Target, an SCP2 domain-containing protein from Thermoanaerobaculum (possibly a single domain of it): MELAKLFSQEGGEALRAAINAQERWQKEAAGWTAALGLVVEQSAGSQALLVKLENGTCQEVRPVAEAELEHADFVLRGSESLWRGILSGQVDPVGAVFMGKLKVARGNVMALSARTGAARLLLETAKGVLEGLA

Starting binder, a 120-residue nanobody (VHH): QVQLQESGGGLVQPGGSLRLSCAASGSISSSNDTGWYRQDPGKGRELVALIDKDGETAYAGSVKGRFTISRDNAKNTVYLEMSSLKPEDTAVYYCNAFEYSRSTPFGDFWGQGTQVTVSS

Backbone model:
């Protein structure tokens, strides 16, 4: 699994399109407006993905420098191995946050917990996108 | 596919104990995580306890040391043992299972909820 494929312009656009096509997304993300950052810690820095939601629609997904997440509503940060577990379907992202393995580096954990269905679906969709980018 | 049924709620005095059960129609041992949420009227659900597929557990700070989550794979049942109950624990408690199986779509399953009321 190469996370760099998802954390790319091509991977971001694929995720944006795929999540908006999910029937469940309209229910799970209804009314949700937020900017989310996904940050993978690496030995030589980090990789980051910005996800912009507006009223339940995913407007933009693109790779960013971590500094560009300064104004994000939520930032989820974890090790590369943790993200590989999440994006392979072996680790529940909600469980990872709750157990302290995936850090909510920015944002309120309780506010994010109100959107667990959307968060799971987003990362499940990202798994499918990553598998398709091979 | 997993169907979840909660039981064990009720009225209890402060300091009392309750045991909630969540019976599953499918094998929960193959699920990724199972957890208990609670919800006050008009508010979002709060995750209070989680047990993952490997049996590791975690708790919200407000219930740590008072609540215990456990799983009985032979009975396909997850339990929430609640002790030293406080009025602020009053809520509808929901069981949730995240099932990473052959099901399509991925399973994010919820029970119907069971009321817990802590009052004198």
């Amino acid at each position: 699994m190469e996370l760099a494929k998802l954390f790319s312009q091509e991977g971001g656009e694929a995720l944006r399109a795929a999540i908006n096509a999910q029937e469940r997304w309209q229910k799970e993300a209804a009314g949700w407006t937020a900017a989310l950052g996904l940050v993978v810690e690496q030995s030589a820095g980090s990789q980051a993905l910005l996800v912009k939601l507006e009223n339940g629609t995913c407007q933009e997904v693109r790779p960013v420098a971590e500094a560009e997440l300064e104004h994000a509503d939520f930032v989820l940060r974890g090790s590369e191995s943790l993200w590989r577990g999440i994006l392979s379907g072996q680790v529940d992202p909600v469980g990872a946050v709750f157990m302290g393995k995936l850090k909510v580096a920015r944002g309120n954990v309780m506010a994010l917990s109100a959107r667990t269905g959307a968060a799971r679906l987003l990362l499940e969709t990202a798994k499918g996108v990553l598998e398709g980018l091979a | 596919q997993v169907q979840l049924q909660e039981s064990g709620g009720g009225l209890v005095q402060p300091g009392g104990s309750l045991r909630l059960s969540c019976a599953a129609s499918g094998s929960i041992s193959s699920s990724n995580d199972t957890g208990w949420y609670r919800q006050d009227p008009g508010k979002g659900r709060e995750l209070v306890a989680l047990i993952d597929k490997d049996g590791e557990t975690a708790y919200a700070g407000s219930v740590k040391g008072r609540f215990t989550i456990s799983r009985d794979n032979a009975k396909n049942t997850v339990y929430l043992e609640m002790s030293s109950l406080k009025p602020e624990d009053t809520a509808v408690y929901y069981c949730n299972a995240f099932e990473y199986s052959r099901s399509t779509p991925f399973g994010d399953f919820w029970g119907q909820g069971t009321q817990v009321t802590v009052s004198s």

The site is mostly helical. It includes the target's loop at Gly89 to Asp92, a hydrophobic patch around Phe98 and Met99, and a charged stretch bearing Arg120, Glu124 and Lys127. Numbering is sequential along each chain and follows no antibody scheme. All structures and binding effects here are computed estimates that only experiments could confirm. The starting binder cannot be placed reliably on the target.

## Trial 1

The binder is altered by N32T/L50Q/F106S, and its predicted grip on the target loosens. The substitutions fall in CDR1, CDR2 and CDR3, and the last two trade hydrophobic side chains for polar ones. Neither design has a dependable placement, so contacts cannot explain the loss, and the starting sequence is kept.

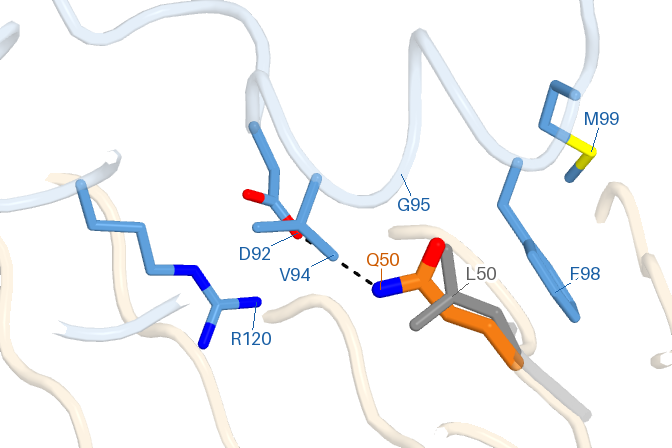
L50Q near target Gly95, Phe98 and Met99, with the old side chain gray, the new one orange and target residues blue. In every panel, a dashed line is a polar contact in that particular model; a bond that most other predictions lack is treated as absent in the text.

## Trial 2

The T104L variant is predicted to engage the target more strongly than the starting design. The binder now takes a credible position, although its new CDR3 leucine makes no lasting target contact. The contacts therefore leave the gain unexplained, and an effect on the loop's shape is only a possibility. T104L is carried forward.

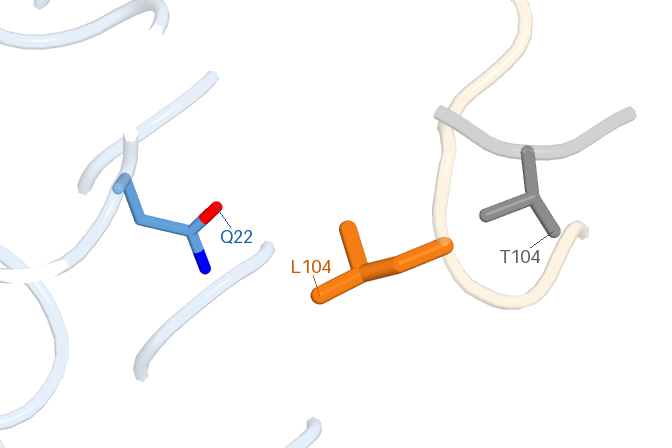
T104L, shown with target Gln22.

## Trial 3

For F98Y/F106L/D108E, the predicted outcome is a loss of affinity. Beforehand, in CDR3, the binder's Phe98 rests against target Asp92 and Arg120, its Phe106 lies on target Glu124, and its Asp108 forms a salt bridge with target Arg120. Afterward the binding position becomes uncertain. The loss cannot be assigned to one substitution, and all three are dropped.

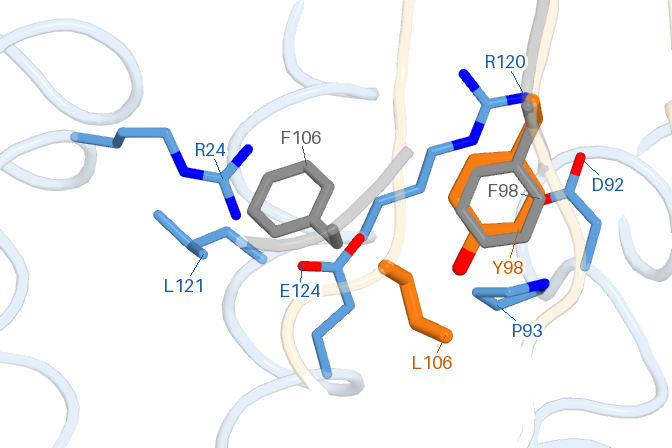
F106L and F98Y near target Asp92, Arg120 and Glu124.

## Trial 4

With F106W, predicted binding goes up sharply. The binder's Phe106 lay against target Glu124, whereas Trp106 spans target Gly89, Leu123, Glu124 and Lys127 and adds a backbone hydrogen bond to Glu124. The larger ring probably fills the space between the target's loop and helix, covering the leucine and the nonpolar stems of the charged side chains. The binder's framework Leu47 also gains a backbone hydrogen bond to target Ser113. F106W joins T104L in the best design so far.

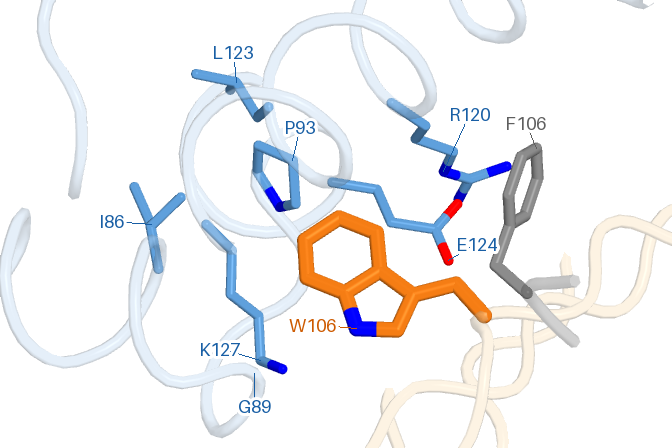
F106W among target Gly89, Leu123, Glu124 and Lys127.

## Trial 5

After R102A, the binder is expected to lose affinity relative to the best design so far. Its CDR3 Arg102 leans on target Gln90 and forms a backbone hydrogen bond to target Lys127. Alanine keeps the bond, which needs no long side chain, but cannot reach Gln90. That lost contact may contribute, as may the disappearance of the bond from binder Leu47 to target Ser113. The variant is set aside.

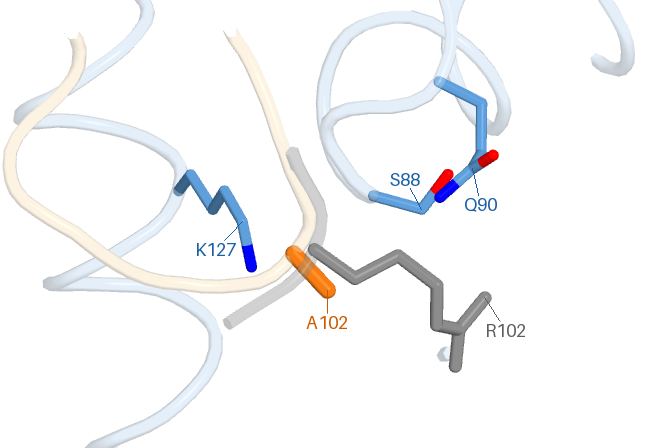
R102A beside target Ser88, Gln90 and Lys127.

## Trial 6

The binder is altered by Y100G/R102E/W106F, and its modelled grip loosens greatly. In CDR3, Tyr100 covered target Gln90, Val91 and Asp92, but glycine only grazes target Gly89. Binder Glu102 forms a salt bridge with target Lys127 while approaching the like charge of Glu131, and binder Phe106 gives up target Leu123 and Lys127.

Elsewhere, the binder's framework loses its contacts with target Ser113 and Thr116. New contacts, including a salt bridge from binder Asp52 to target Lys101, evidently do not compensate. Reduced aromatic coverage is a plausible cause, though the substitutions are not separated here, and none is kept.

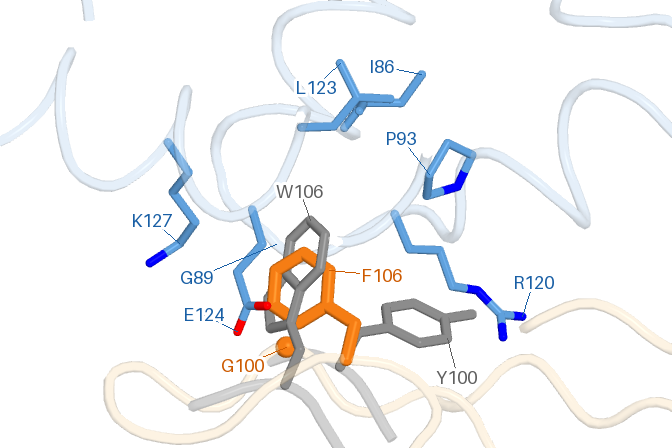
W106F and Y100G, shown with target Gly89, Leu123, Glu124 and Lys127.

## Trial 7

The D108E variant is predicted to engage the target far less strongly than the best design so far. The salt bridge to target Arg120 survives, but the longer side chain brings its negative charge close to target Glu28, and binder Leu47 loses its bond to target Ser113. Repulsion may account for the loss, suggesting that the length of this acid matters as well as its charge. Asp108 stays.

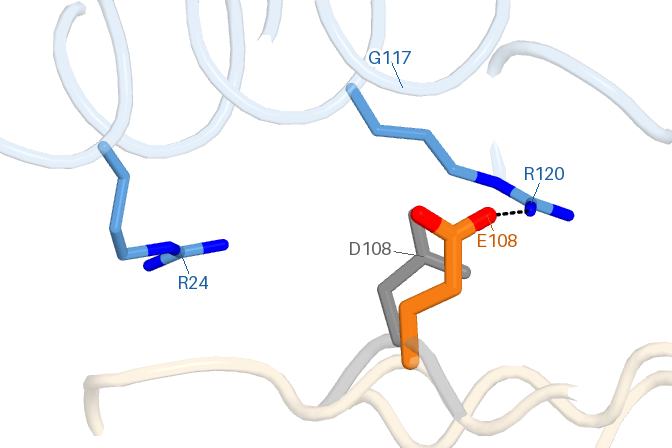
D108E near target Arg24, Gly117 and Arg120.

## Trial 8

For E99R/Y100G/W106F, the predicted outcome is a large loss of affinity. Binder position 99 has no persistent target contact with either charge. Binder Gly100 again leaves target Gln90 to Asp92 uncovered, and binder Phe106 misses target Leu123. Binder Asp33 also leaves target Asp92, and the framework hydrogen bonds to target Ser113 and Thr116 disappear. The resemblance to trial 6 points toward the shared aromatic substitutions without isolating either. The variant is discarded.

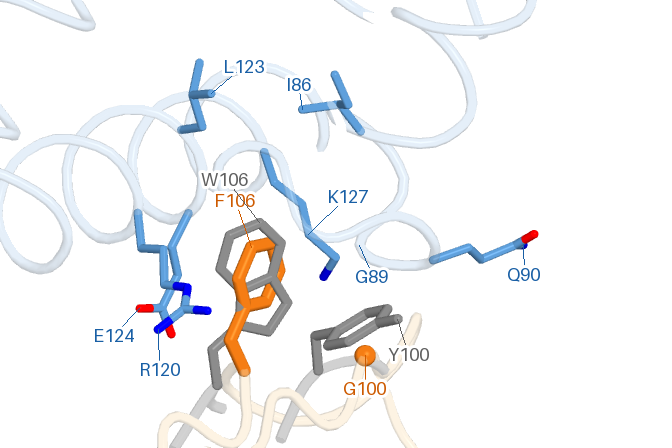
W106F and Y100G near target Gly89, Gln90, Leu123 and Glu124.

## Trial 9

With Y100G alone, predicted binding goes down. The tyrosine's broad contact with target Gln90, Val91 and Asp92 gives way to glancing contacts with Ser88, Gly89 and Lys127. Binder Leu50 newly reaches target Met99, but the ring lying across the target loop appears to be worth more. The loss is smaller than in trials 6 and 8, so the other substitutions there probably added to the cost. Tyr100 is retained.

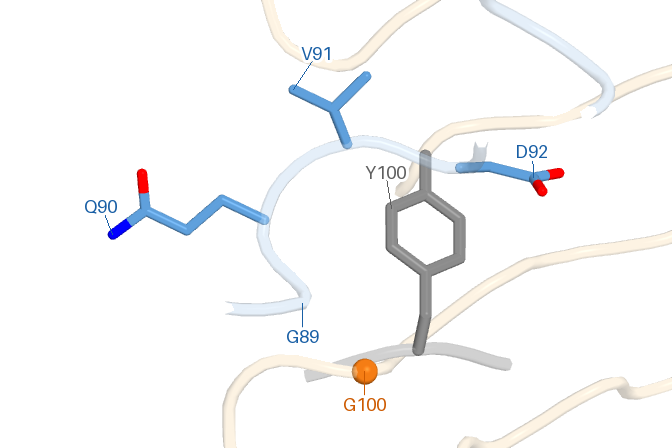
Y100G beside target Gly89, Gln90, Val91 and Asp92.

## Trial 10

After L50M/S101G/R102A, the binder is expected to gain affinity over the best design so far. In CDR2, Met50 keeps leucine's contacts with target Gly95 and Phe98 and extends to Met99, as suits a flexible nonpolar chain on a hydrophobic patch. In CDR3, Gly101 only brushes target Ser88, Gly89 and Lys127, as serine did, and Ala102 keeps the backbone bond to Lys127 but loses target Gln90.

The bond from binder Leu47 to target Ser113 is lost here too, so it is not required for a predicted gain. Since R102A alone was unfavorable, the benefit probably comes from L50M, S101G or the combination. All three are carried forward.

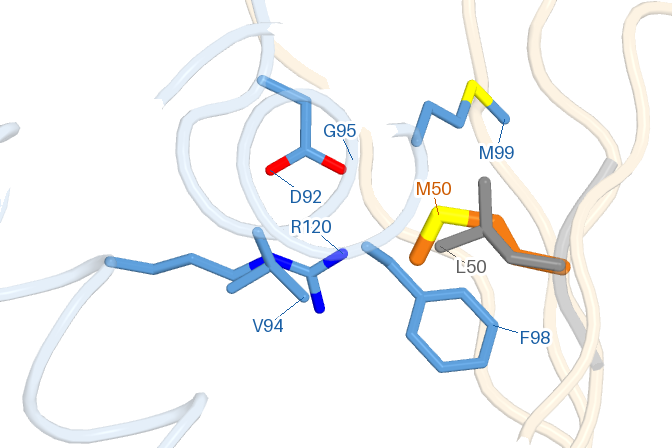
L50M near target Gly95, Phe98 and Met99.

## Trial 11

The binder is altered by T57I/G101Q/L104T, and its predicted grip loosens markedly. In CDR2, Ile57 is as marginal to target Met99 as threonine was, while binder Gln101 only skims target Gly89 and Gln90. Binder Leu104 by now rests on target Glu124, and the shorter threonine loses that contact.

Binder Asp52 gains a salt bridge to target Lys101, but binder Asp33 and Tyr37 part from target Asp92 and Thr116, respectively. Reversing T104L may contribute, consistent with trial 2, but is not tested alone here. None of the substitutions is kept.

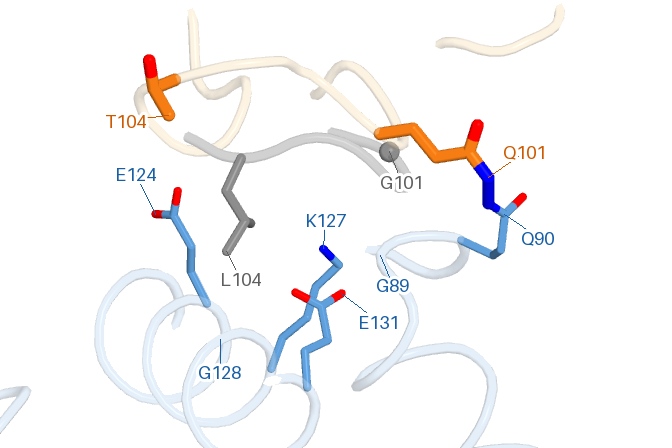
G101Q and L104T near target Gly89, Gln90 and Glu124.

## Trial 12

The L104W variant is predicted to engage the target much less strongly than the best design so far. Leucine lay against target Glu124, whereas with tryptophan the model no longer settles on a binding position. The ring may be too bulky here, although no specific clash can be identified. Leu104 stays.

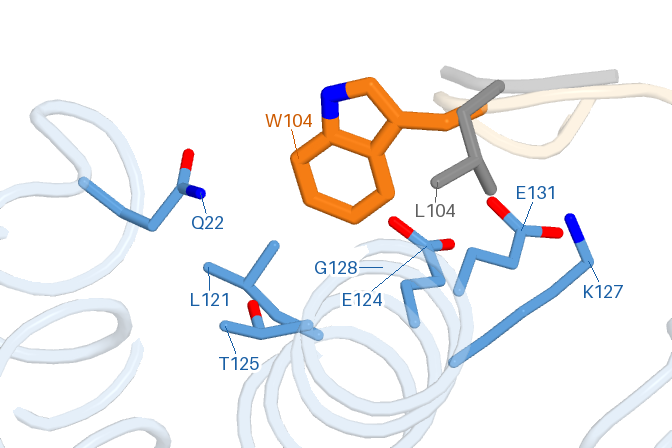
L104W, shown with target Leu121, Glu124, Thr125 and Lys127.

## Trial 13

For A58S/G101K/L104Q, the predicted outcome is a steep loss of affinity. In CDR2, Ser58 keeps alanine's contacts with target Phe98 and Met99 and adds a hydrogen bond to the Phe98 backbone. Binder Lys101 forms a backbone-to-backbone hydrogen bond with target Gly89, and binder Gln104 still lies on target Glu124. These contacts do not explain the loss. Shedding water from the new polar groups or giving up glycine's flexibility could be costly. The variant is dropped.

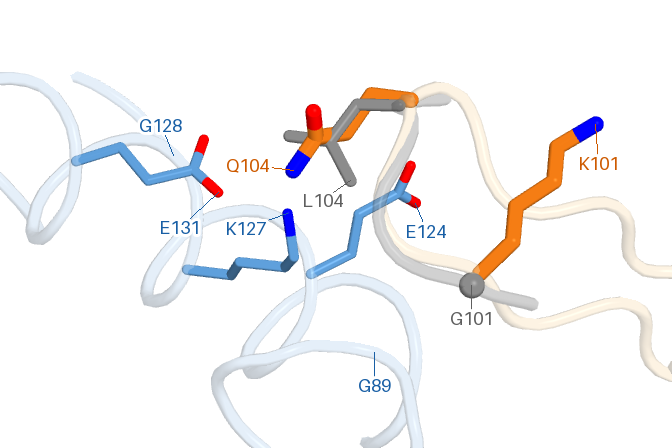
L104Q and G101K near target Gly89, Glu124 and Lys127.

## Trial 14

With G101Y, predicted binding falls sharply. Despite its size, tyrosine makes only faint contact with target Gly89 and Lys127, and binder Glu56 in CDR2 loses its contact with target Met99. A large side chain here may disturb CDR3 or shift the binder, which would also fit the glutamine and lysine variants. Gly101 is retained.

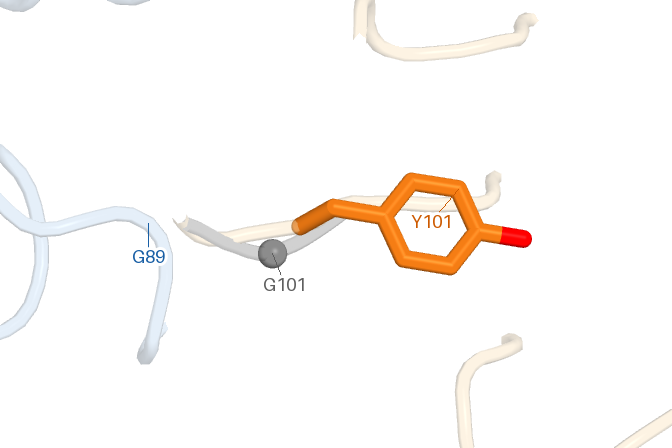
G101Y beside target Gly89.

## Trial 15

After W106T, the binder is expected to lose much affinity relative to the best design so far. Threonine keeps none of tryptophan's contacts with target Gly89, Leu123, Glu124 and Lys127, including the backbone bond to Glu124. Binder Ala102 also loses its bond to target Lys127, suggesting that the ring holds the neighboring loop in place. Trp106 stays.

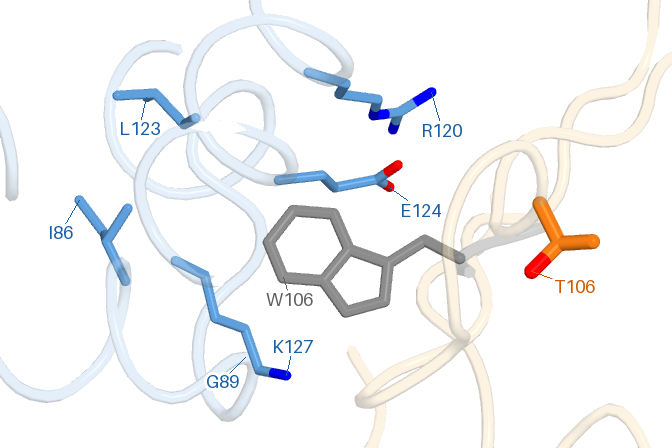
W106T among target Gly89, Leu123, Glu124 and Lys127.

## Final design and target preferences

The best design overall comes from trial 10 and carries L50M/S101G/R102A/T104L/F106W. It is placed confidently on the target and is predicted to bind far better than the starting nanobody.

Final sequence: QVQLQESGGGLVQPGGSLRLSCAASGSISSSNDTGWYRQDPGKGRELVAMIDKDGETAYAGSVKGRFTISRDNAKNTVYLEMSSLKPEDTAVYYCNAFEYGASLPWGDFWGQGTQVTVSS

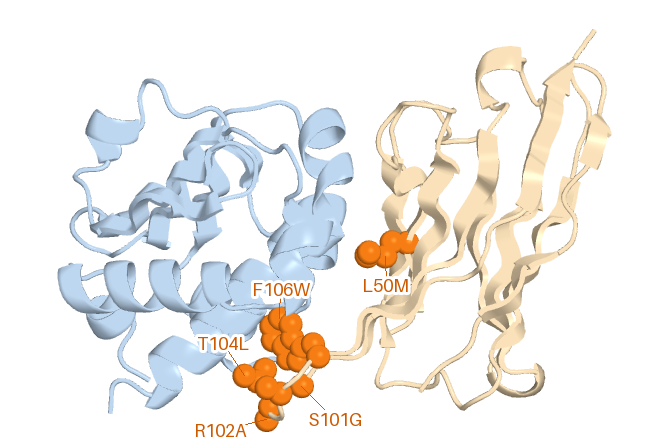
The final complex, with the target pale blue, the binder pale orange and side chains that differ from the start as orange spheres.

The predictions favor a binder whose CDR3 presents tryptophan at 106 between the target's Gly89 loop and its Leu123 to Lys127 stretch, and tyrosine at 100 across that loop. They also favor a medium-sized nonpolar leucine at 104 against target Glu124 and a short acid, aspartate, at 108 against target Arg120. Position 101 appears best kept small, while alanine at 102 preserves the backbone bond to target Lys127 but is favored only alongside L50M/S101G.

With less direct evidence, the models support nonpolar cover for target Phe98 and Met99 from binder Leu47, Met50, Ala58 and Ala60. Binder Phe98 lies against target Asp92 and Arg120, and polar links join binder Tyr37 to target Thr116, binder Glu56 to target Lys101, and binder Asn96 to target Arg120.

The predictions argue against shrinking the aromatic side chains at 100 and 106, adding bulk at 101 or 104, and lengthening the acid at 108. An extra hydrogen bond or salt bridge is not in itself a sign of higher predicted affinity on this target.